A nanobody against the WGR domain of Caenorhabditis elegans tankyrase

The binder covers a stretch of beta strands and adjoining loops on the WGR domain of this poly [ADP-ribose] polymerase, a surface that mixes aromatic and aliphatic side chains with charged ones. All structures and binding effects here are computed, and only experiments could confirm them.

Target sequence: GLVSFCDETQQYFDVLMNKTDLMYGRCGFHNFYRMQIIKRRDAELFILFTNWGRIGSGMGEFQTTPFNSLELAAKEFKSIFKSKSGNEWAPLANFRDMPKKY

Starting nanobody: EVQLVESGGGLVQAGGSLRLFCAASGFTVEDAFMAWLRQAPGKRREWVAYIFGEGLIDYADSVRDRFTISRDNAKNTVSLQMNSLKPEDTAIYFCAAAEIGGRVRTDPGSSETHWGQGTQVTVSS

Predicted complex (target, then binder):
């Protein structure tokens, strides 16, 4: 499959989010959350790929979630992005750090 | 019926190389989340590498830059090229697959993950 492109933001539905304790800039607790929307070449099938875990503790856990349209996959992608980061899905230059968020 | 069959394991000296193969039947490797895991004696099964879609590839830090996962869609196989092998790479290597909609975990009891029987890799010092 191919990573899906978001016309609204002019970027691919592909993001890696890290959650770091900002207290001293040398925090020992780092979590990651990665997601992509991947379109199957041979079908109208869009896969939300999610991968999460603790940085340095292995590759984490993975989930694939199928959708029949890009609109539905993108809605879920944007919902997760907001929940994890505290930002609306937009060009990366517009994102800001949020306390206790990705 | 889903089956995964690993091959290519064996005994090799430290610094050497091996290539593992995973032959799949009952599904198409291009359409699945495919992974290699390993289990050393007395340890939990751990992730080594995975491949999904076009170019979604990642590796455990301990094997990054030494191991390469690849997929041959025409032969319906996944392989793991292992270079610069170390004694700590000694383990049973398992091929694993999850079809779309499944969650992939290291838990061998998960019905969402298909497992092969494994192939032994032994790296001597």

Numbering runs sequentially along each chain, without an antibody scheme. Every replacement is in the binder, and each mutant is built on and compared with the working design, the best so far. Initially that is the starting nanobody, whose position on the target is uncertain.

Q: What does V104->M do in CDR3?

A: Predicted affinity rises slightly, and the replacement is kept. The nanobody now adopts a defined position, with M104 making a backbone-to-backbone hydrogen bond to target F62. Valine could make that bond too, so methionine's advantage is unclear.

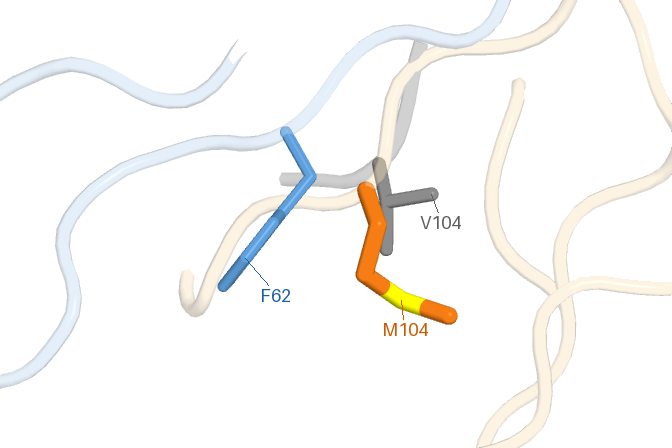
V104->M beside target F62, with the old side chain gray, the new one orange and the target blue. These views use one predicted model apiece and draw its polar contacts as dashes; the text goes by what most predictions agree on, which may be fewer bonds.

Q: How does S111->P in CDR3 fare?

A: Predicted affinity is about unchanged, so serine stays. It has no lasting target contact, which may explain the indifference, although the proline mutant's placement is uncertain.

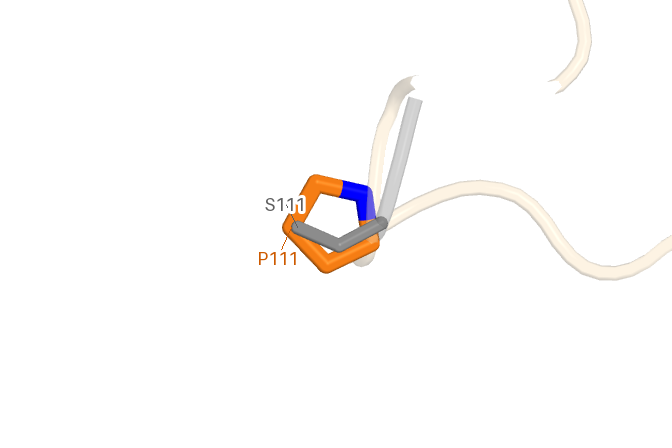
The site of S111->P.

Q: What follows from D58->Y in CDR2?

A: This mutant is a poorer predicted binder. Aspartate grazes target R34 and M59, whereas tyrosine leaves no reliable binding arrangement. A small acid probably suits the nearby arginine better than a bulky ring.

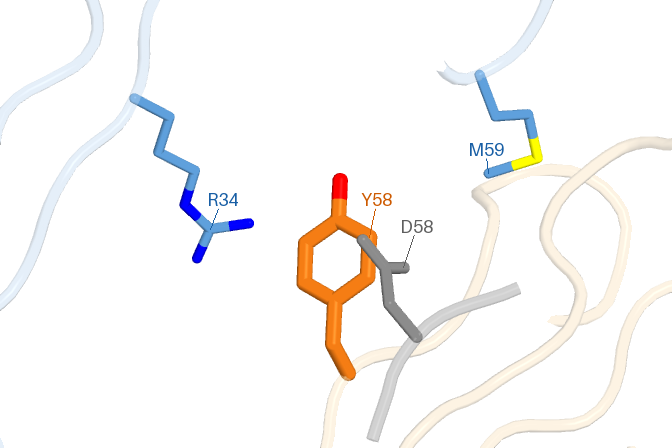
D58->Y with target R34 and M59.

Q: What about G55->D in CDR2 with T106->N in CDR3?

A: Predicted affinity rises, and both join the working design. Unlike glycine, D55 brushes target G1, while position 106 has no steady contact before or after. Elsewhere, binder Y50 gains a hydrogen bond to target R34, and M104 settles against target F62. These indirect gains may explain the rise, but neither replacement can be credited alone.

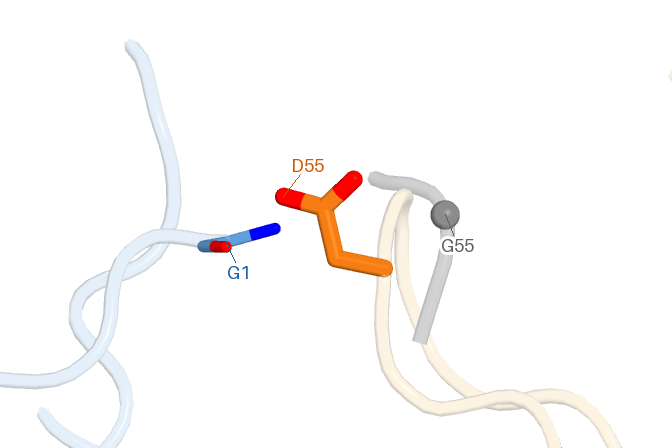
G55->D with target G1.

Q: How do I100->E and G101->W in CDR3 perform together?

A: They are expected to hurt. Beforehand, I100 rests against target I47 and P66, and the G101 backbone hydrogen-bonds to target T64; afterward, the binder cannot be placed reliably. A charge on that nonpolar patch, a large ring crowding the strand, or both could be responsible.

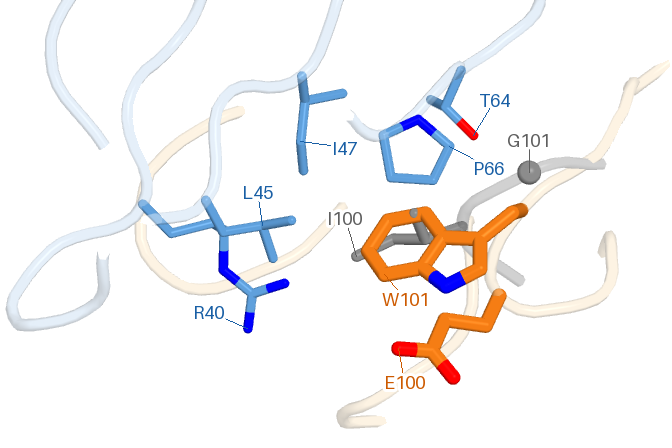
I100->E and G101->W with target I47, T64 and P66 among their neighbors.

Q: What is the effect of F52->L in CDR2?

A: Predicted affinity holds roughly level, and phenylalanine stays. Its ring contacts target I38, I47 and T64, while leucine retains only I47. Polar links to target R34, R40 and G60 also disappear, perhaps offset by new contacts from binder L37 to target M59 and binder D55 to target G1.

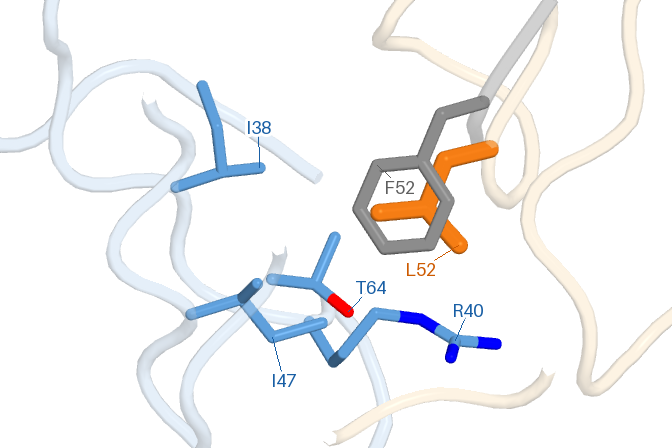
F52->L with target I38, R40, I47 and T64.

Q: And E99->I in CDR3?

A: Predicted affinity falls. Either residue only skims target T64, so the cause may lie elsewhere. Binder Y50, E54 and R103 lose interactions with target R34, R41 and E61 respectively, apparently outweighing gains at target R40 and G58.

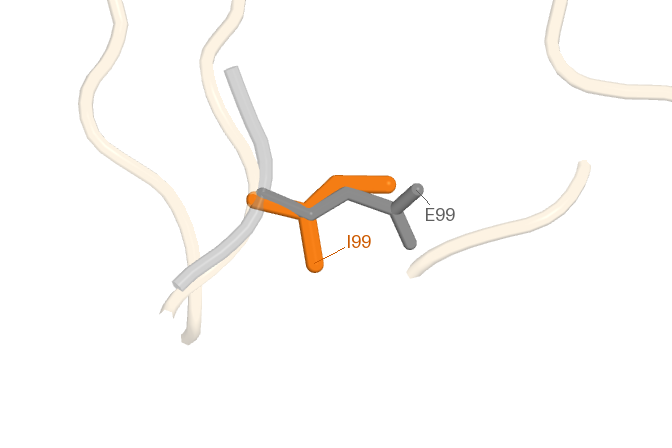
The site of E99->I.

Q: What happens with E30->S in CDR1?

A: Little changes in predicted affinity, so glutamate remains. Its glancing contact with target R40 gives way to a hydrogen bond from the serine backbone, and binder D55 gains a salt bridge with target R41. The contacts do not explain why these bring no benefit.

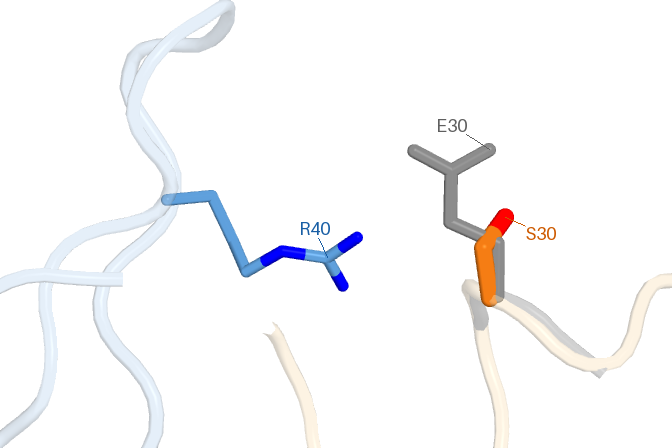
E30->S with target R40.

Q: How does L56->D in CDR2 turn out?

A: It is expected to hurt. Leucine lies against target F49, and with aspartate the model finds no convincing placement. An aromatic face probably offers little compensation for stripping water from a carboxylate.

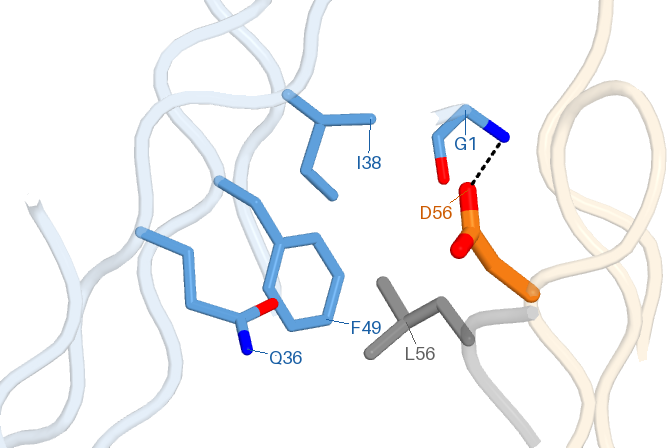
L56->D with target G1, Q36, I38 and F49.

Q: What does F52->M do in CDR2?

A: The result is a poorer predicted binder. Methionine reaches target I47 and T64 but loses I38. Despite new contacts around target G58 and M59, binder W47 loses its interactions with target M59 and G60, and Y50 its bond to target R34. Leucine is tolerated with less packing, so lost contact alone cannot explain this; methionine's flexibility may contribute.

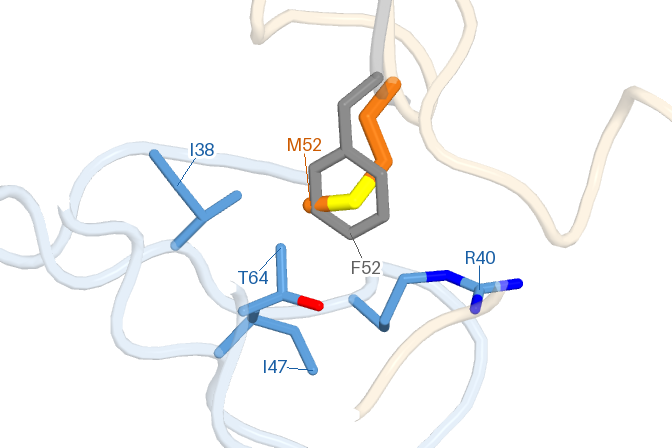
F52->M with target I38, R40, I47 and T64.

Q: What comes of D55->G in CDR2 with M104->L in CDR3?

A: Predicted affinity falls. D55 lightly touches target G1, and M104 both hydrogen-bonds to and leans on target F62; the mutant has no dependable position. Branched leucine may fit F62 less well, but the return to glycine could equally matter.

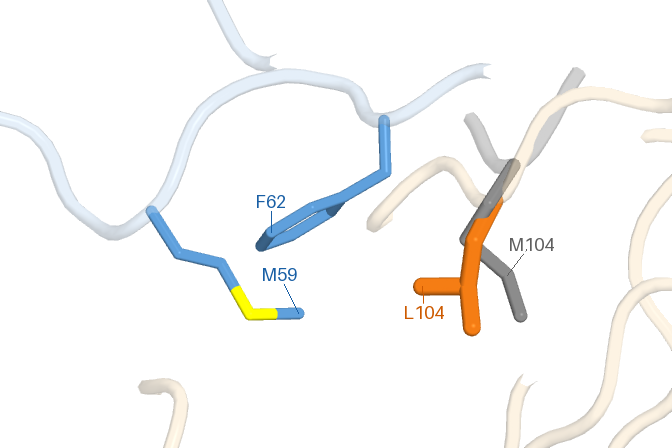
M104->L with target M59 and F62.

Q: How do Y59->W in CDR2 and G101->Y in CDR3 fare?

A: Predicted affinity falls sharply. Binder Y59 only grazes target M59, whereas G101 hydrogen-bonds to target T64, and the mutant has no clear binding arrangement. A ring at 101 may obstruct the close backbone approach, though tryptophan's share is unknown.

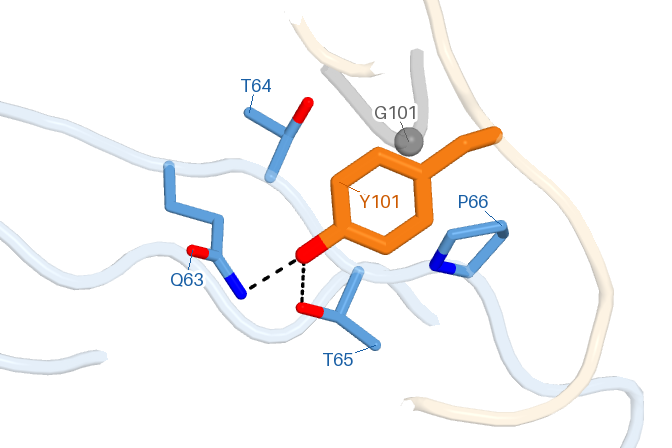
G101->Y with target Q63, T64, T65 and P66.

Q: What about D58->E in CDR2 with G102->S in CDR3?

A: The pair is expected to hurt. In the working design, D58 now forms a salt bridge with target R34, which the longer glutamate merely brushes. Serine trades glycine's backbone bond to target T64 for faint contacts along that strand. Binder W47, Y50 and F52 also lose interactions, and the two replacements' effects cannot be separated.

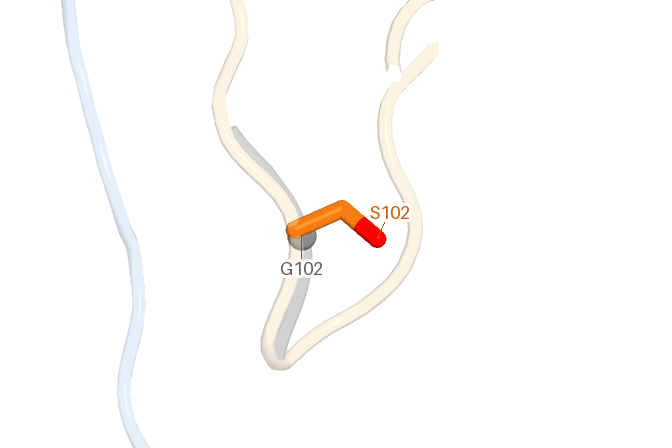
The site of G102->S.

Q: What is the effect of D58->F in CDR2?

A: This is a far poorer predicted binder. Phenylalanine cannot replace the salt bridge to target R34, and the binder's placement becomes uncertain. Together with the tyrosine and glutamate mutants, this suggests that charge matters here, and possibly length.

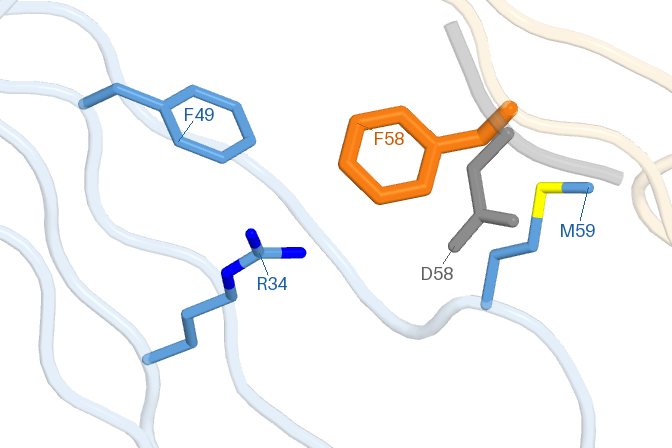
D58->F with target R34, F49 and M59.

Q: How does E30->D in CDR1 perform?

A: Predicted affinity rises, and D30 is carried forward. Where glutamate hardly meets target R40, aspartate makes both a backbone hydrogen bond and a salt bridge. Serine supplies the hydrogen bond without benefit, so a well-placed charge on a short side chain probably makes the difference. The gain comes despite lost contacts from binder E54 to target R41 and binder R103 to target E61.

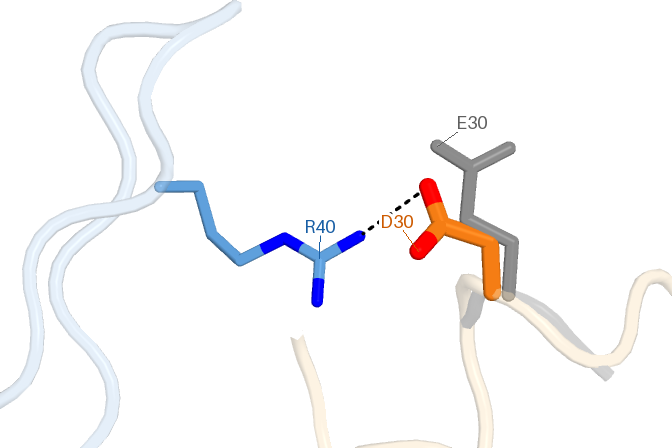
E30->D with target R40.

Q: What follows from I100->H with G101->V in CDR3?

A: Predicted affinity falls steeply. Packing against target I47 and P66 and hydrogen bonding to target T64 give way to an unresolved arrangement. Histidine is more polar than isoleucine, and valine bulkier and less flexible than glycine; either could spoil the fit.

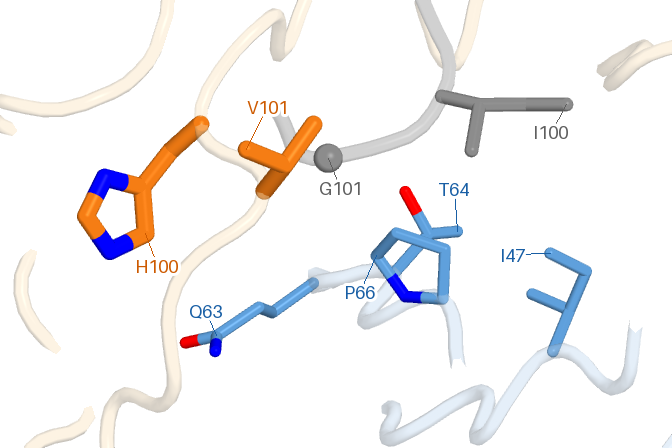
I100->H and G101->V with target I47, Q63, T64 and P66.

Q: And A98->P in CDR3?

A: It is expected to hurt greatly. Alanine has no persistent target contact, yet with proline the binder finds no trustworthy position. Proline restricts the backbone and removes its amide hydrogen, which may distort the base of the loop.

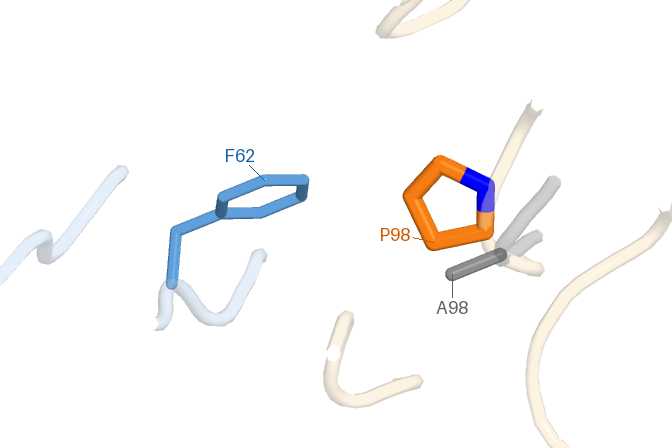
A98->P with target F62.

Q: What happens with G53->K in CDR2 and G102->T in CDR3?

A: The mutant is a much poorer predicted binder. G53 lies just within reach of target R40 and G102 bonds to the backbone of target T64, while the mutant's placement is unclear. Lysine may repel the arginine, or branched threonine may disturb the strand pairing.

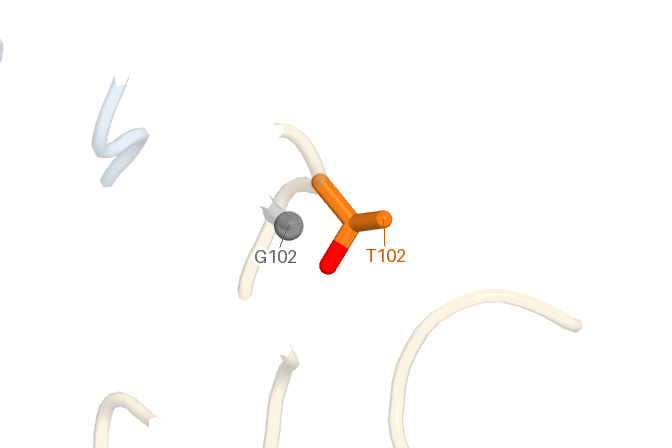
The site of G102->T.

Q: How do G102->K and M104->F in CDR3 fare?

A: Together they give a better predicted binder, and both are kept. Lysine loses glycine's backbone bond and only skims target F62, Q63 and T64, so that bond appears dispensable. F104 preserves both the backbone bond and the packing with target F62, now ring against ring. Binder R103 regains its salt bridge to target E61, and binder W47 exchanges a hydrogen bond to target G60 for packing against G58. Aromatic contact is a plausible contributor, but neither replacement is tested alone.

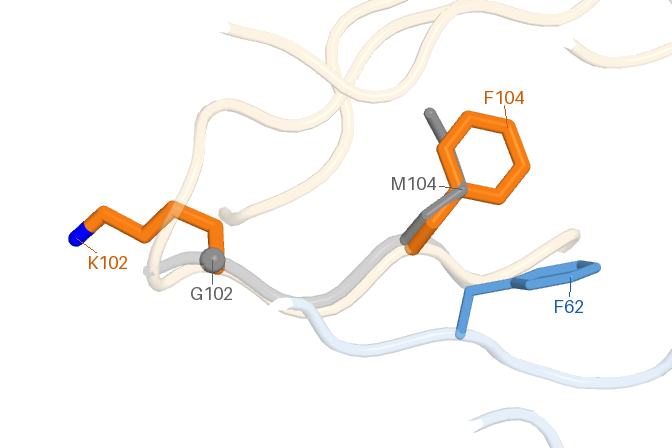
G102->K and M104->F with target F62.

This last mutant is the best overall, carrying E30->D, G55->D, G102->K, V104->F and T106->N relative to the start. Its predicted affinity is far higher, although confidence in the modelled interface is only moderate.

Final nanobody: EVQLVESGGGLVQAGGSLRLFCAASGFTVDDAFMAWLRQAPGKRREWVAYIFGEDLIDYADSVRDRFTISRDNAKNTVSLQMNSLKPEDTAIYFCAAAEIGKRFRNDPGSSETHWGQGTQVTVSS

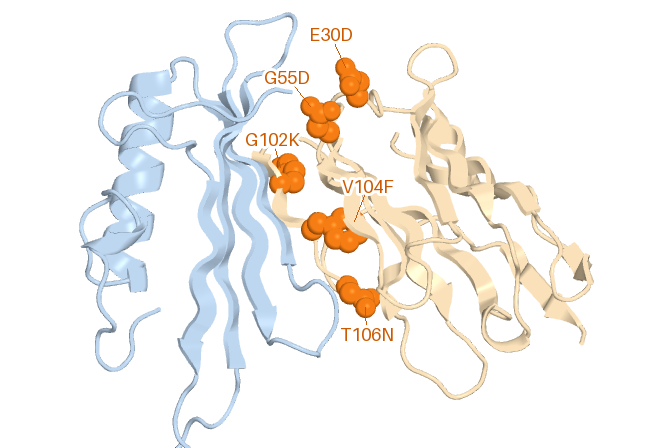
The final complex, with the target pale blue, the binder pale orange and side chains that differ from the start as orange spheres.

The predictions favor a binder whose CDR3 pairs with a target strand, through backbone bonds from G101 to target T64 and from F104 to target F62. Aromatic and nonpolar side chains cover the neighboring surface. Binder F33, W47, Y50 and F104 gather around target F62, binder F52 spans target I38, I47, F49 and T64, binder L56 meets target F49, and binder I100 covers target I47 and P66.

Around that core, they favor complementary polar groups: binder D30 and D31 at target R40, binder E54 at target R41, and binder R103 at target E61. Target R34 takes a hydrogen bond from binder Y50 and seems to prefer aspartate at binder position 58, although that salt bridge is not a steady feature of the final model.

The predictions argue against rings at binder position 58, an acid at 56, methionine at 52, proline at 98 and isoleucine at 99. On the weaker evidence of paired replacements, they also favor keeping glycine at 53 and 101 and a nonpolar side chain at 100.